A binder for this site has to cover exposed hydrocarbon while also accommodating the charged and polar groups beside it. The target, a TPR-repeat-containing Zn-dependent protease from Enterobacteriaceae, presents a mostly helical surface where leucines and aromatic rings mingle with carboxylates and amides.

Target sequence: MGSNNYDLARKTLQPLLSADPQNAWYLDLATDIDLGQKKTADAINRLKNAREIRTNPVLQLNLANAYLQGGQAAEAAQILNRYTFSYKDDSNGWDSAGAG

Starting minibinder, 83 residues: MFTDEELEEIKEEKKEQIKEILEMVKDNPRQRRLVKEILKEKKDQSEELAKEFKKNGEDPPREALIELLFAKPKVIKEILEED

In silico complex, binder last:
């Protein structure tokens, strides 16, 4: 595997991450680079500490992927279950919103 | 720059990763649909980012990232068409 080219890709991404450290797409790309270099622990740690990890399905999916690549299938399953659990059906007669 | 062989290996790895996730949610149609929607969003965003990076130059670090960005959409498209 061409690890030098992954390092070059990371070099392009790094200033973008420095300027916008919680950008979900940059975090997703950085995770893909980590996984391409077989740095699964780094990938998991990056996403677990992301600000949007509890609400952003793009990050949640790649965290599940990172867990799977690290041999942690149970953790991956938990992420995928939480991902679908965060989708709420709020049809209980909620009418306090008015203006919307 | 990644070689053609390296890019093909990267694509195969991404394909297997996505298939493994889809297998984990195969018995839950809502989860499976949501995973596919996220993959489509990742495909569209990767294409947009690659085009933007390409406009800003062709130095080796930028080309390496662009190659990774373009490989993902092709894999996602193949998998979504198979399902």

All structures and binding outcomes here were computed, not measured. Each mutant was made from the best design so far and compared with it, and substitutions always refer to the binder.

In the computational screen, Lys72→Asp was predicted to weaken binding greatly. Lys72, on the binder's third helix, had formed salt bridges with the target's Asp28 and Asp32, whereas aspartate found no stable partner. Placing a negative charge beside those carboxylates probably turned attraction into repulsion. The starting design stayed.

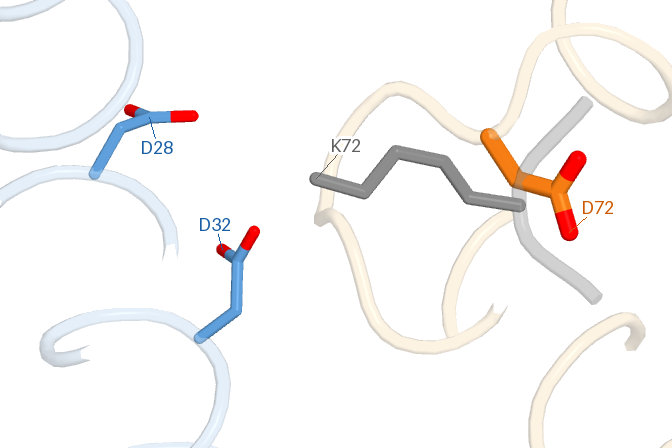
Lys72→Asp near target Asp28 and Asp32, with the old side chain in gray, the new one in orange and target residues in blue. Only one of the repeated predictions is pictured each time, with dashes for its possible hydrogen bonds; the text counts only contacts that most of the models share.

For Phe2→Ile + Ile38→Met, the predicted binding outlook was negative. In the binder's N-terminal loop, Phe2 had rested against target Asn5 and Tyr6; isoleucine kept Asn5 but traded Tyr6 for the target's Met1. On the second helix, Met38 retained target Pro57 and Leu61, lost Val58 and reached Gln60 and Tyr83. Either the missing aromatic contact or the more flexible methionine could have been responsible, and neither substitution was kept.

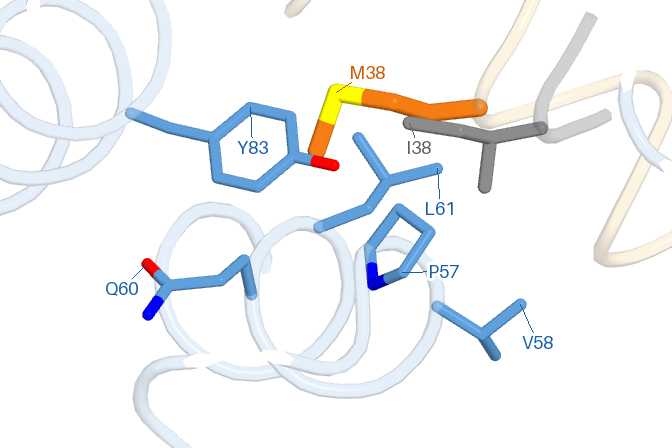
Ile38→Met with target Pro57, Val58, Gln60, Leu61 and Tyr83.

Relative to the best design so far, Ile21→Lys was predicted to bind about equally well. Like isoleucine, lysine at this first-helix position lay against target Leu61, Asn65 and Leu80, and it added a hydrogen bond to Asn65. Its methylene groups apparently stood in for the hydrophobic side chain, while any gain may have been offset by binder Gln31 losing its hydrogen bonds to target Leu80 and Asn81. It was not adopted.

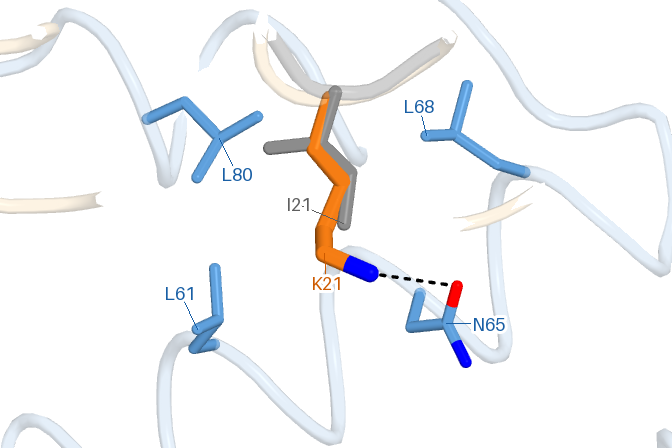
Ile21→Lys with target Leu61, Asn65, Leu68 and Leu80.

The complex with the Arg30→Gln mutant was modelled as tighter than that of the best design so far. Arg30, early in the second helix, had leaned on target Tyr87, while glutamine only grazed Phe85. The contacts did not explain the improvement, but Gln30 was carried forward.

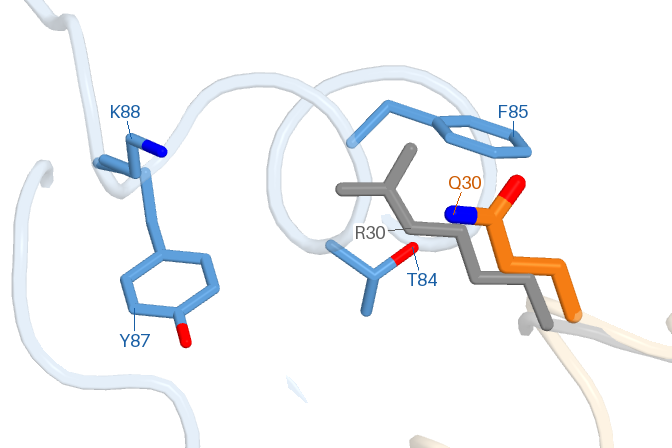
Arg30→Gln with target Thr84, Phe85, Tyr87 and Lys88.

The screen predicted that Leu68→Glu would weaken binding sharply. The binder's Leu68, on the third helix, had packed against target Tyr6. Glutamate hardly reached Tyr6 or Asp32, the binder shifted on the target, and binder Pro61 lost target Leu8. A carboxylate was probably a poor cover for the aromatic ring, especially with an aspartate nearby. Leucine stayed.

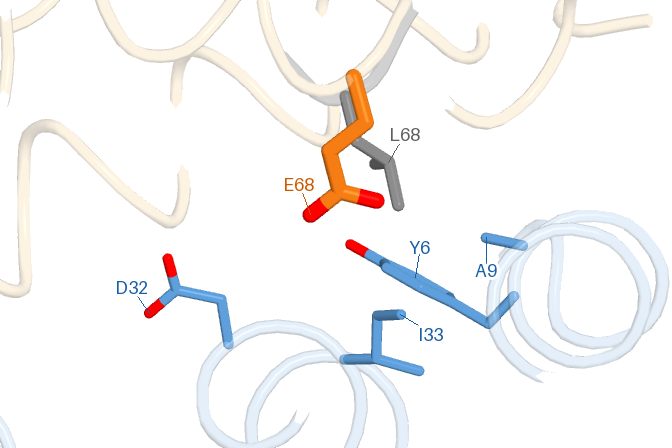
Leu68→Glu with target Tyr6, Ala9, Asp32 and Ile33.

The computed binding outlook for Ile10→Pro + Ile38→Ser was unfavorable. Ile10, on the first helix, had contacted target Tyr6, and Ile38 had covered target Pro57, Val58 and Leu61; their replacements made only glancing contact. Proline can disrupt a helix, and serine is small and polar for such a greasy patch, so either could have contributed. The pair was dropped.

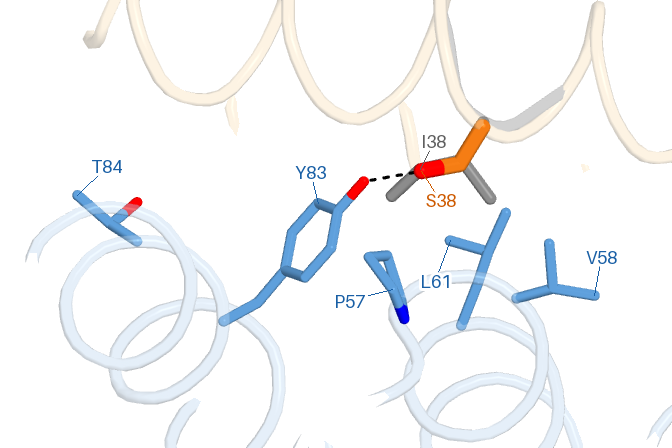
Ile38→Ser with target Pro57, Val58, Leu61, Tyr83 and Thr84.

Compared with the best design so far, Phe2→Leu + Gln17→Phe was expected to bind far worse. Phe2 had lain against target Asn5 and Tyr6, while Gln17, on the first helix, had hydrogen-bonded to target Asn65 and touched Gln69. The mutant could not be placed reliably on the target, so its contacts were unknown. Losing a ring at one position or replacing an amide with a bulky ring at the other might have mattered. Neither was retained.

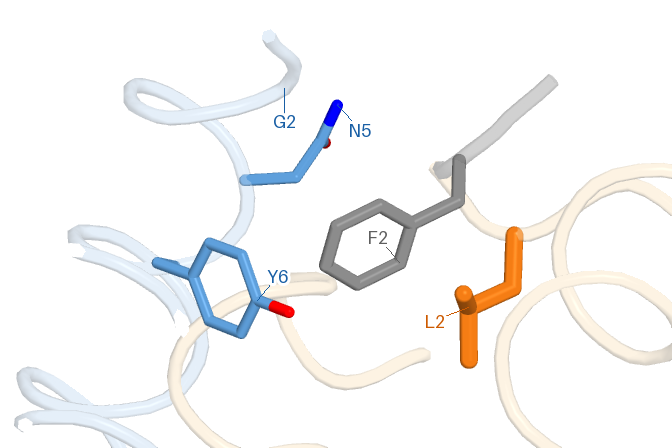
Phe2→Leu, overlaid on the earlier design's pose, with target Gly2, Asn5 and Tyr6.

The Leu68→Arg complex was modelled as much weaker than that of the best design so far. Arginine gave up leucine's packing on target Tyr6 and found no lasting contact, and binder Phe2 and Ile10 also came off that ring. Together with the glutamate result, this suggested that the cluster around Tyr6 needed a nonpolar residue here and tolerated neither charge. Leucine again stayed.

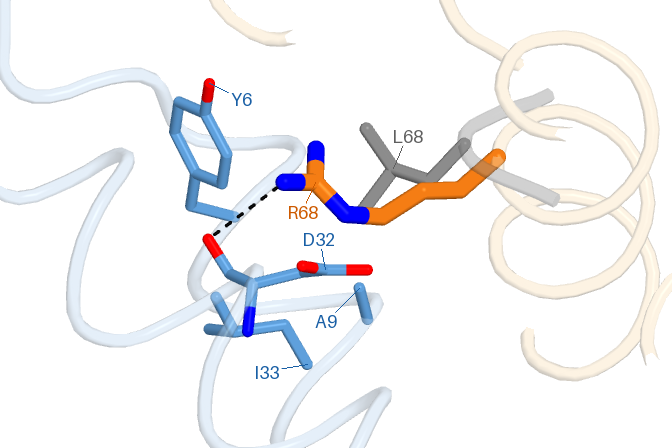
Leu68→Arg with target Tyr6, Ala9, Asp32 and Ile33.

In the screen, Ile21→Leu was predicted to strengthen binding. Leucine kept target Leu61 and Asn65 and exchanged Leu80 for the target's Ala64, while binder Gln31 gained contact with target Thr84. Leucine branches farther from the backbone than isoleucine and suits helices better. Since lysine, also comfortable in a helix, had been neutral, the benefit plausibly involved nonpolar shape. Leu21 was carried forward alongside Gln30.

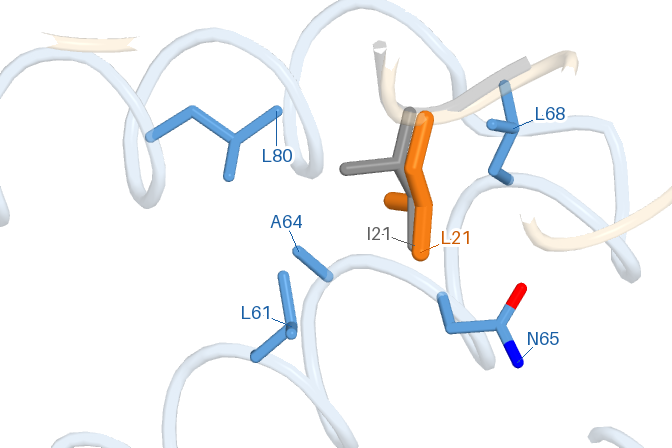
Ile21→Leu with target Leu61, Ala64, Asn65, Leu68 and Leu80.

For Glu37→Arg, the predicted binding outlook was neutral. Neither side chain at this second-helix position held a persistent contact with the target, which probably explained why reversing the charge mattered so little. Glutamate remained.

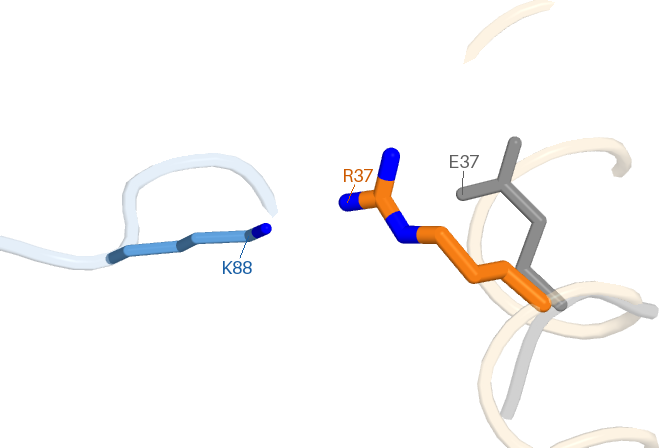
Glu37→Arg with target Lys88.

Relative to the best design so far, Met1→Ser + Leu34→Phe was predicted to bind better. Binder residue 1 kept its hydrogen bond to target Asn5, made through the backbone. On the second helix, Leu34 had touched target Tyr83 and Thr84, whereas phenylalanine spread across Pro57, Leu61, Leu80, Tyr83 and Tyr87. Binder Asn28 also gained a hydrogen bond to the backbone of target Thr84, and binder Leu21 moved from target Ala64 to target Leu68. A ring linking aliphatic and aromatic surfaces was an appealing explanation, but neither substitution was tested alone. Both were carried forward.

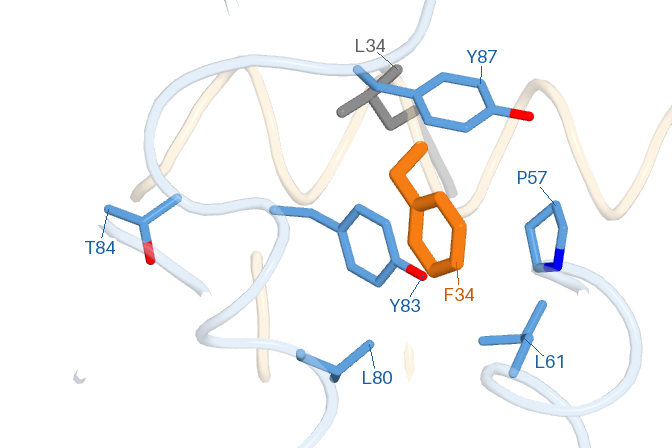
Leu34→Phe with target Pro57, Leu61, Leu80, Tyr83, Thr84 and Tyr87.

The complex with Gln17→Arg + Met24→Val was computed to be far less tight than that of the best design so far. Arginine lost glutamine's hydrogen bond to target Asn65 and merely brushed that residue and Gln69. Farther along the first helix, valine kept target Leu68 and Leu80 and picked up Ala77, but lost methionine's reach to Ala73 and Ala76. The missing amide and the shorter, branched side chain were both plausible causes. The pair was rejected.

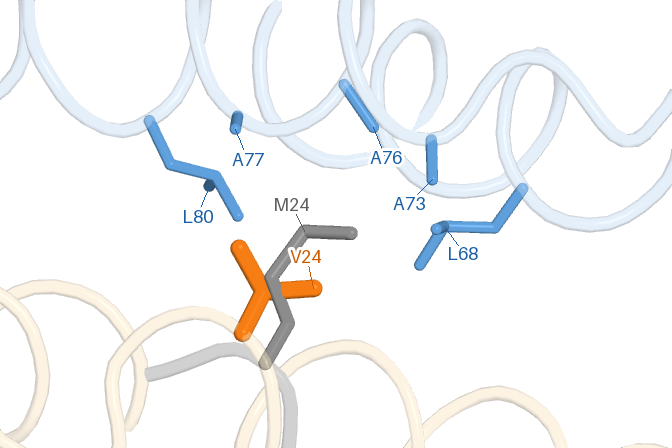
Met24→Val with target Leu68, Ala73, Ala76, Ala77 and Leu80.

The screen predicted that Glu52→Arg would leave binding essentially unchanged. This second-helix position lay away from the target, and neither residue engaged it, so its charge presumably had little to act on. The substitution was not kept.

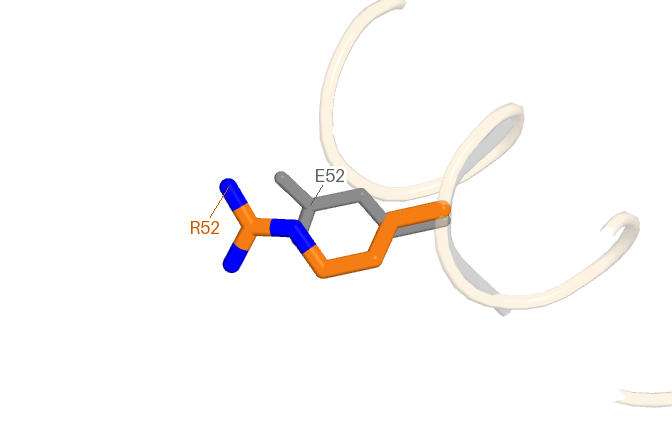
Glu52→Arg, with no target residue near enough to be drawn.

The modelled binding outlook for Glu37→Arg + Ala64→Arg was neutral. Glu37 by now rested against target Tyr87, and arginine replaced that with a marginal approach to Asp90. On the third helix, Arg64 preserved alanine's contacts with target Asn5 and Ala9 and added Leu8, probably through its aliphatic stem. Meanwhile, binder Phe34 lost target Leu61. Gains and losses may have cancelled, and neither substitution was adopted.

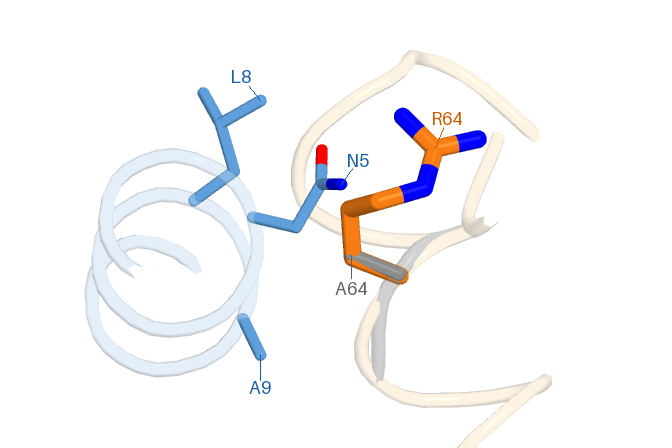
Ala64→Arg with target Asn5, Leu8 and Ala9.

Against the best design so far, Met24→Trp was expected to bind worse. Tryptophan retained methionine's contacts with target Leu68, Ala73, Ala76 and Leu80 and added Ala77, although binder Glu6 lost its hydrogen bond to the backbone of target Gly2. The local contacts did not account for the decline; perhaps a rigid indole fitted less comfortably than a flexible thioether. Methionine stayed.

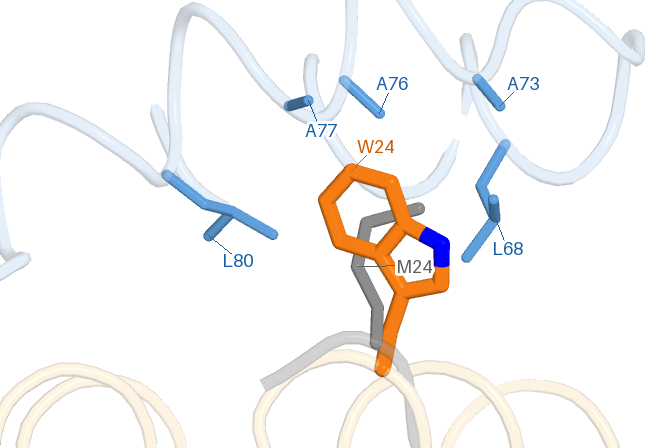
Met24→Trp with target Leu68, Ala73, Ala76, Ala77 and Leu80.

The Lys42→Tyr complex was modelled as far weaker than that of the best design so far. From the second helix, Lys42 had lain against target Trp25, formed a salt bridge with Asp28 and hydrogen-bonded to Asn62. Tyrosine packed against Trp25, Asp28 and Val58, but lost Asn62 and offered Asp28 a hydrogen bond in place of the salt bridge. Extra packing apparently could not replace the positive charge, and lysine was retained.

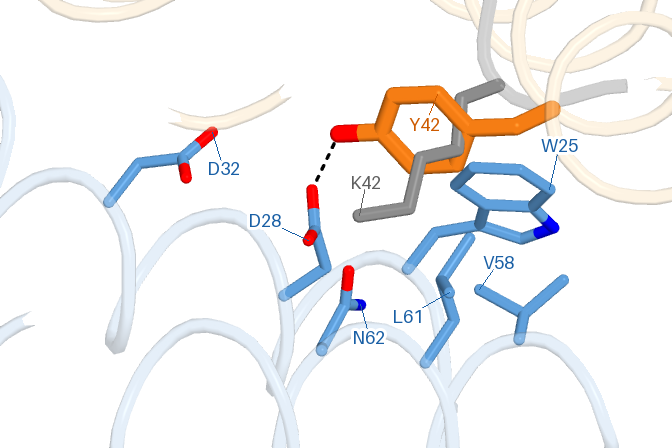
Lys42→Tyr with target Trp25, Asp28, Asp32, Val58, Leu61 and Asn62.

In the screen, Pro61→Gly was predicted to leave binding about the same. Pro61, at the start of the third helix, had touched target Leu8 and made a backbone hydrogen bond to Thr12. Glycine only skimmed that surface, and binder Arg62 lost its own backbone bond to Thr12, while binder Lys14 gained packing against target Asp32. The lost contacts seemingly contributed little, though proline remained.

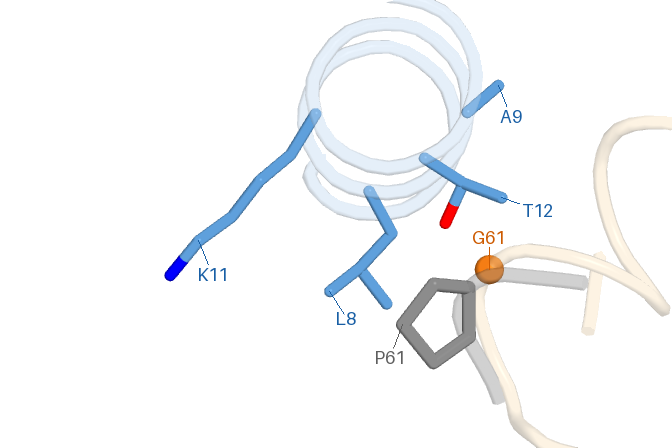
Pro61→Gly with target Leu8, Ala9, Lys11 and Thr12.

For Glu20→Arg, the computed binding outlook was neutral. Glu20, on the first helix, had hydrogen-bonded to target Gln69. Arginine did likewise, and also packed against target Leu68 and bonded to its backbone. The cost of ordering and desolvating a long charged side chain may have consumed any gain. It was not carried forward.

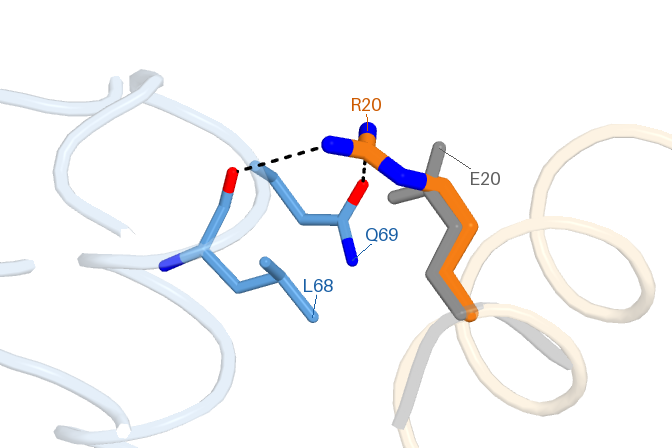
Glu20→Arg with target Leu68 and Gln69.

The best design overall carried Met1→Ser + Ile21→Leu + Arg30→Gln + Leu34→Phe. It was predicted to bind far better than the starting design, with a confidently modelled interface.

Final sequence: SFTDEELEEIKEEKKEQIKELLEMVKDNPQQRRFVKEILKEKKDQSEELAKEFKKNGEDPPREALIELLFAKPKVIKEILEED

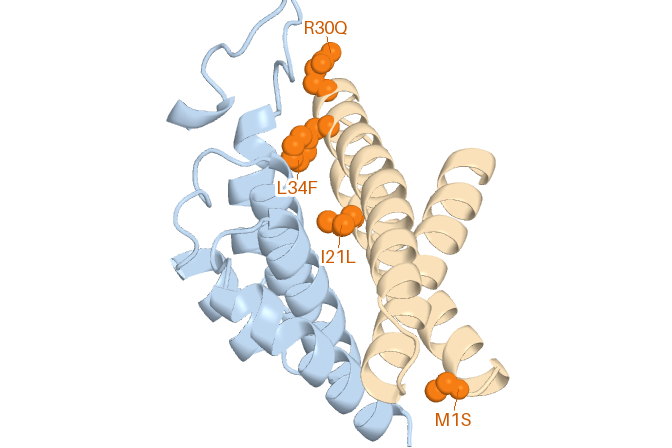
The whole final complex, with the target in pale blue, the binder in pale orange and the side chains that differ from the start as orange spheres.

For this target, the predictions favored positive charge facing its Asp28 and Asp32, supplied by binder Lys42 and Lys72 along with the untested Lys14. They also favored nonpolar cover for target Tyr6, most clearly from binder Leu68, with Phe2 and Ile10 supported only by paired substitutions. Across the hydrophobic surface around target Leu61 and Leu80, the preferred binder had leucine at 21 and flexible methionine at 24, plus, on evidence from pairs, phenylalanine at 34 and isoleucine at 38. Glutamine was preferred to arginine at binder position 30, where it ended up against target Phe85 and Ser86. Binder Gln17 looked worth keeping opposite target Asn65, although it was never changed alone.

Binder positions 20, 37, 52, 61 and 64 tolerated the substitutions tried, with no predicted gain. The predictions argued against removing the charge at 42 or 72, introducing one at 68, or enlarging 24 to tryptophan. They favored side chains matched in charge and shape to their patch of the target over those that simply touched more of it.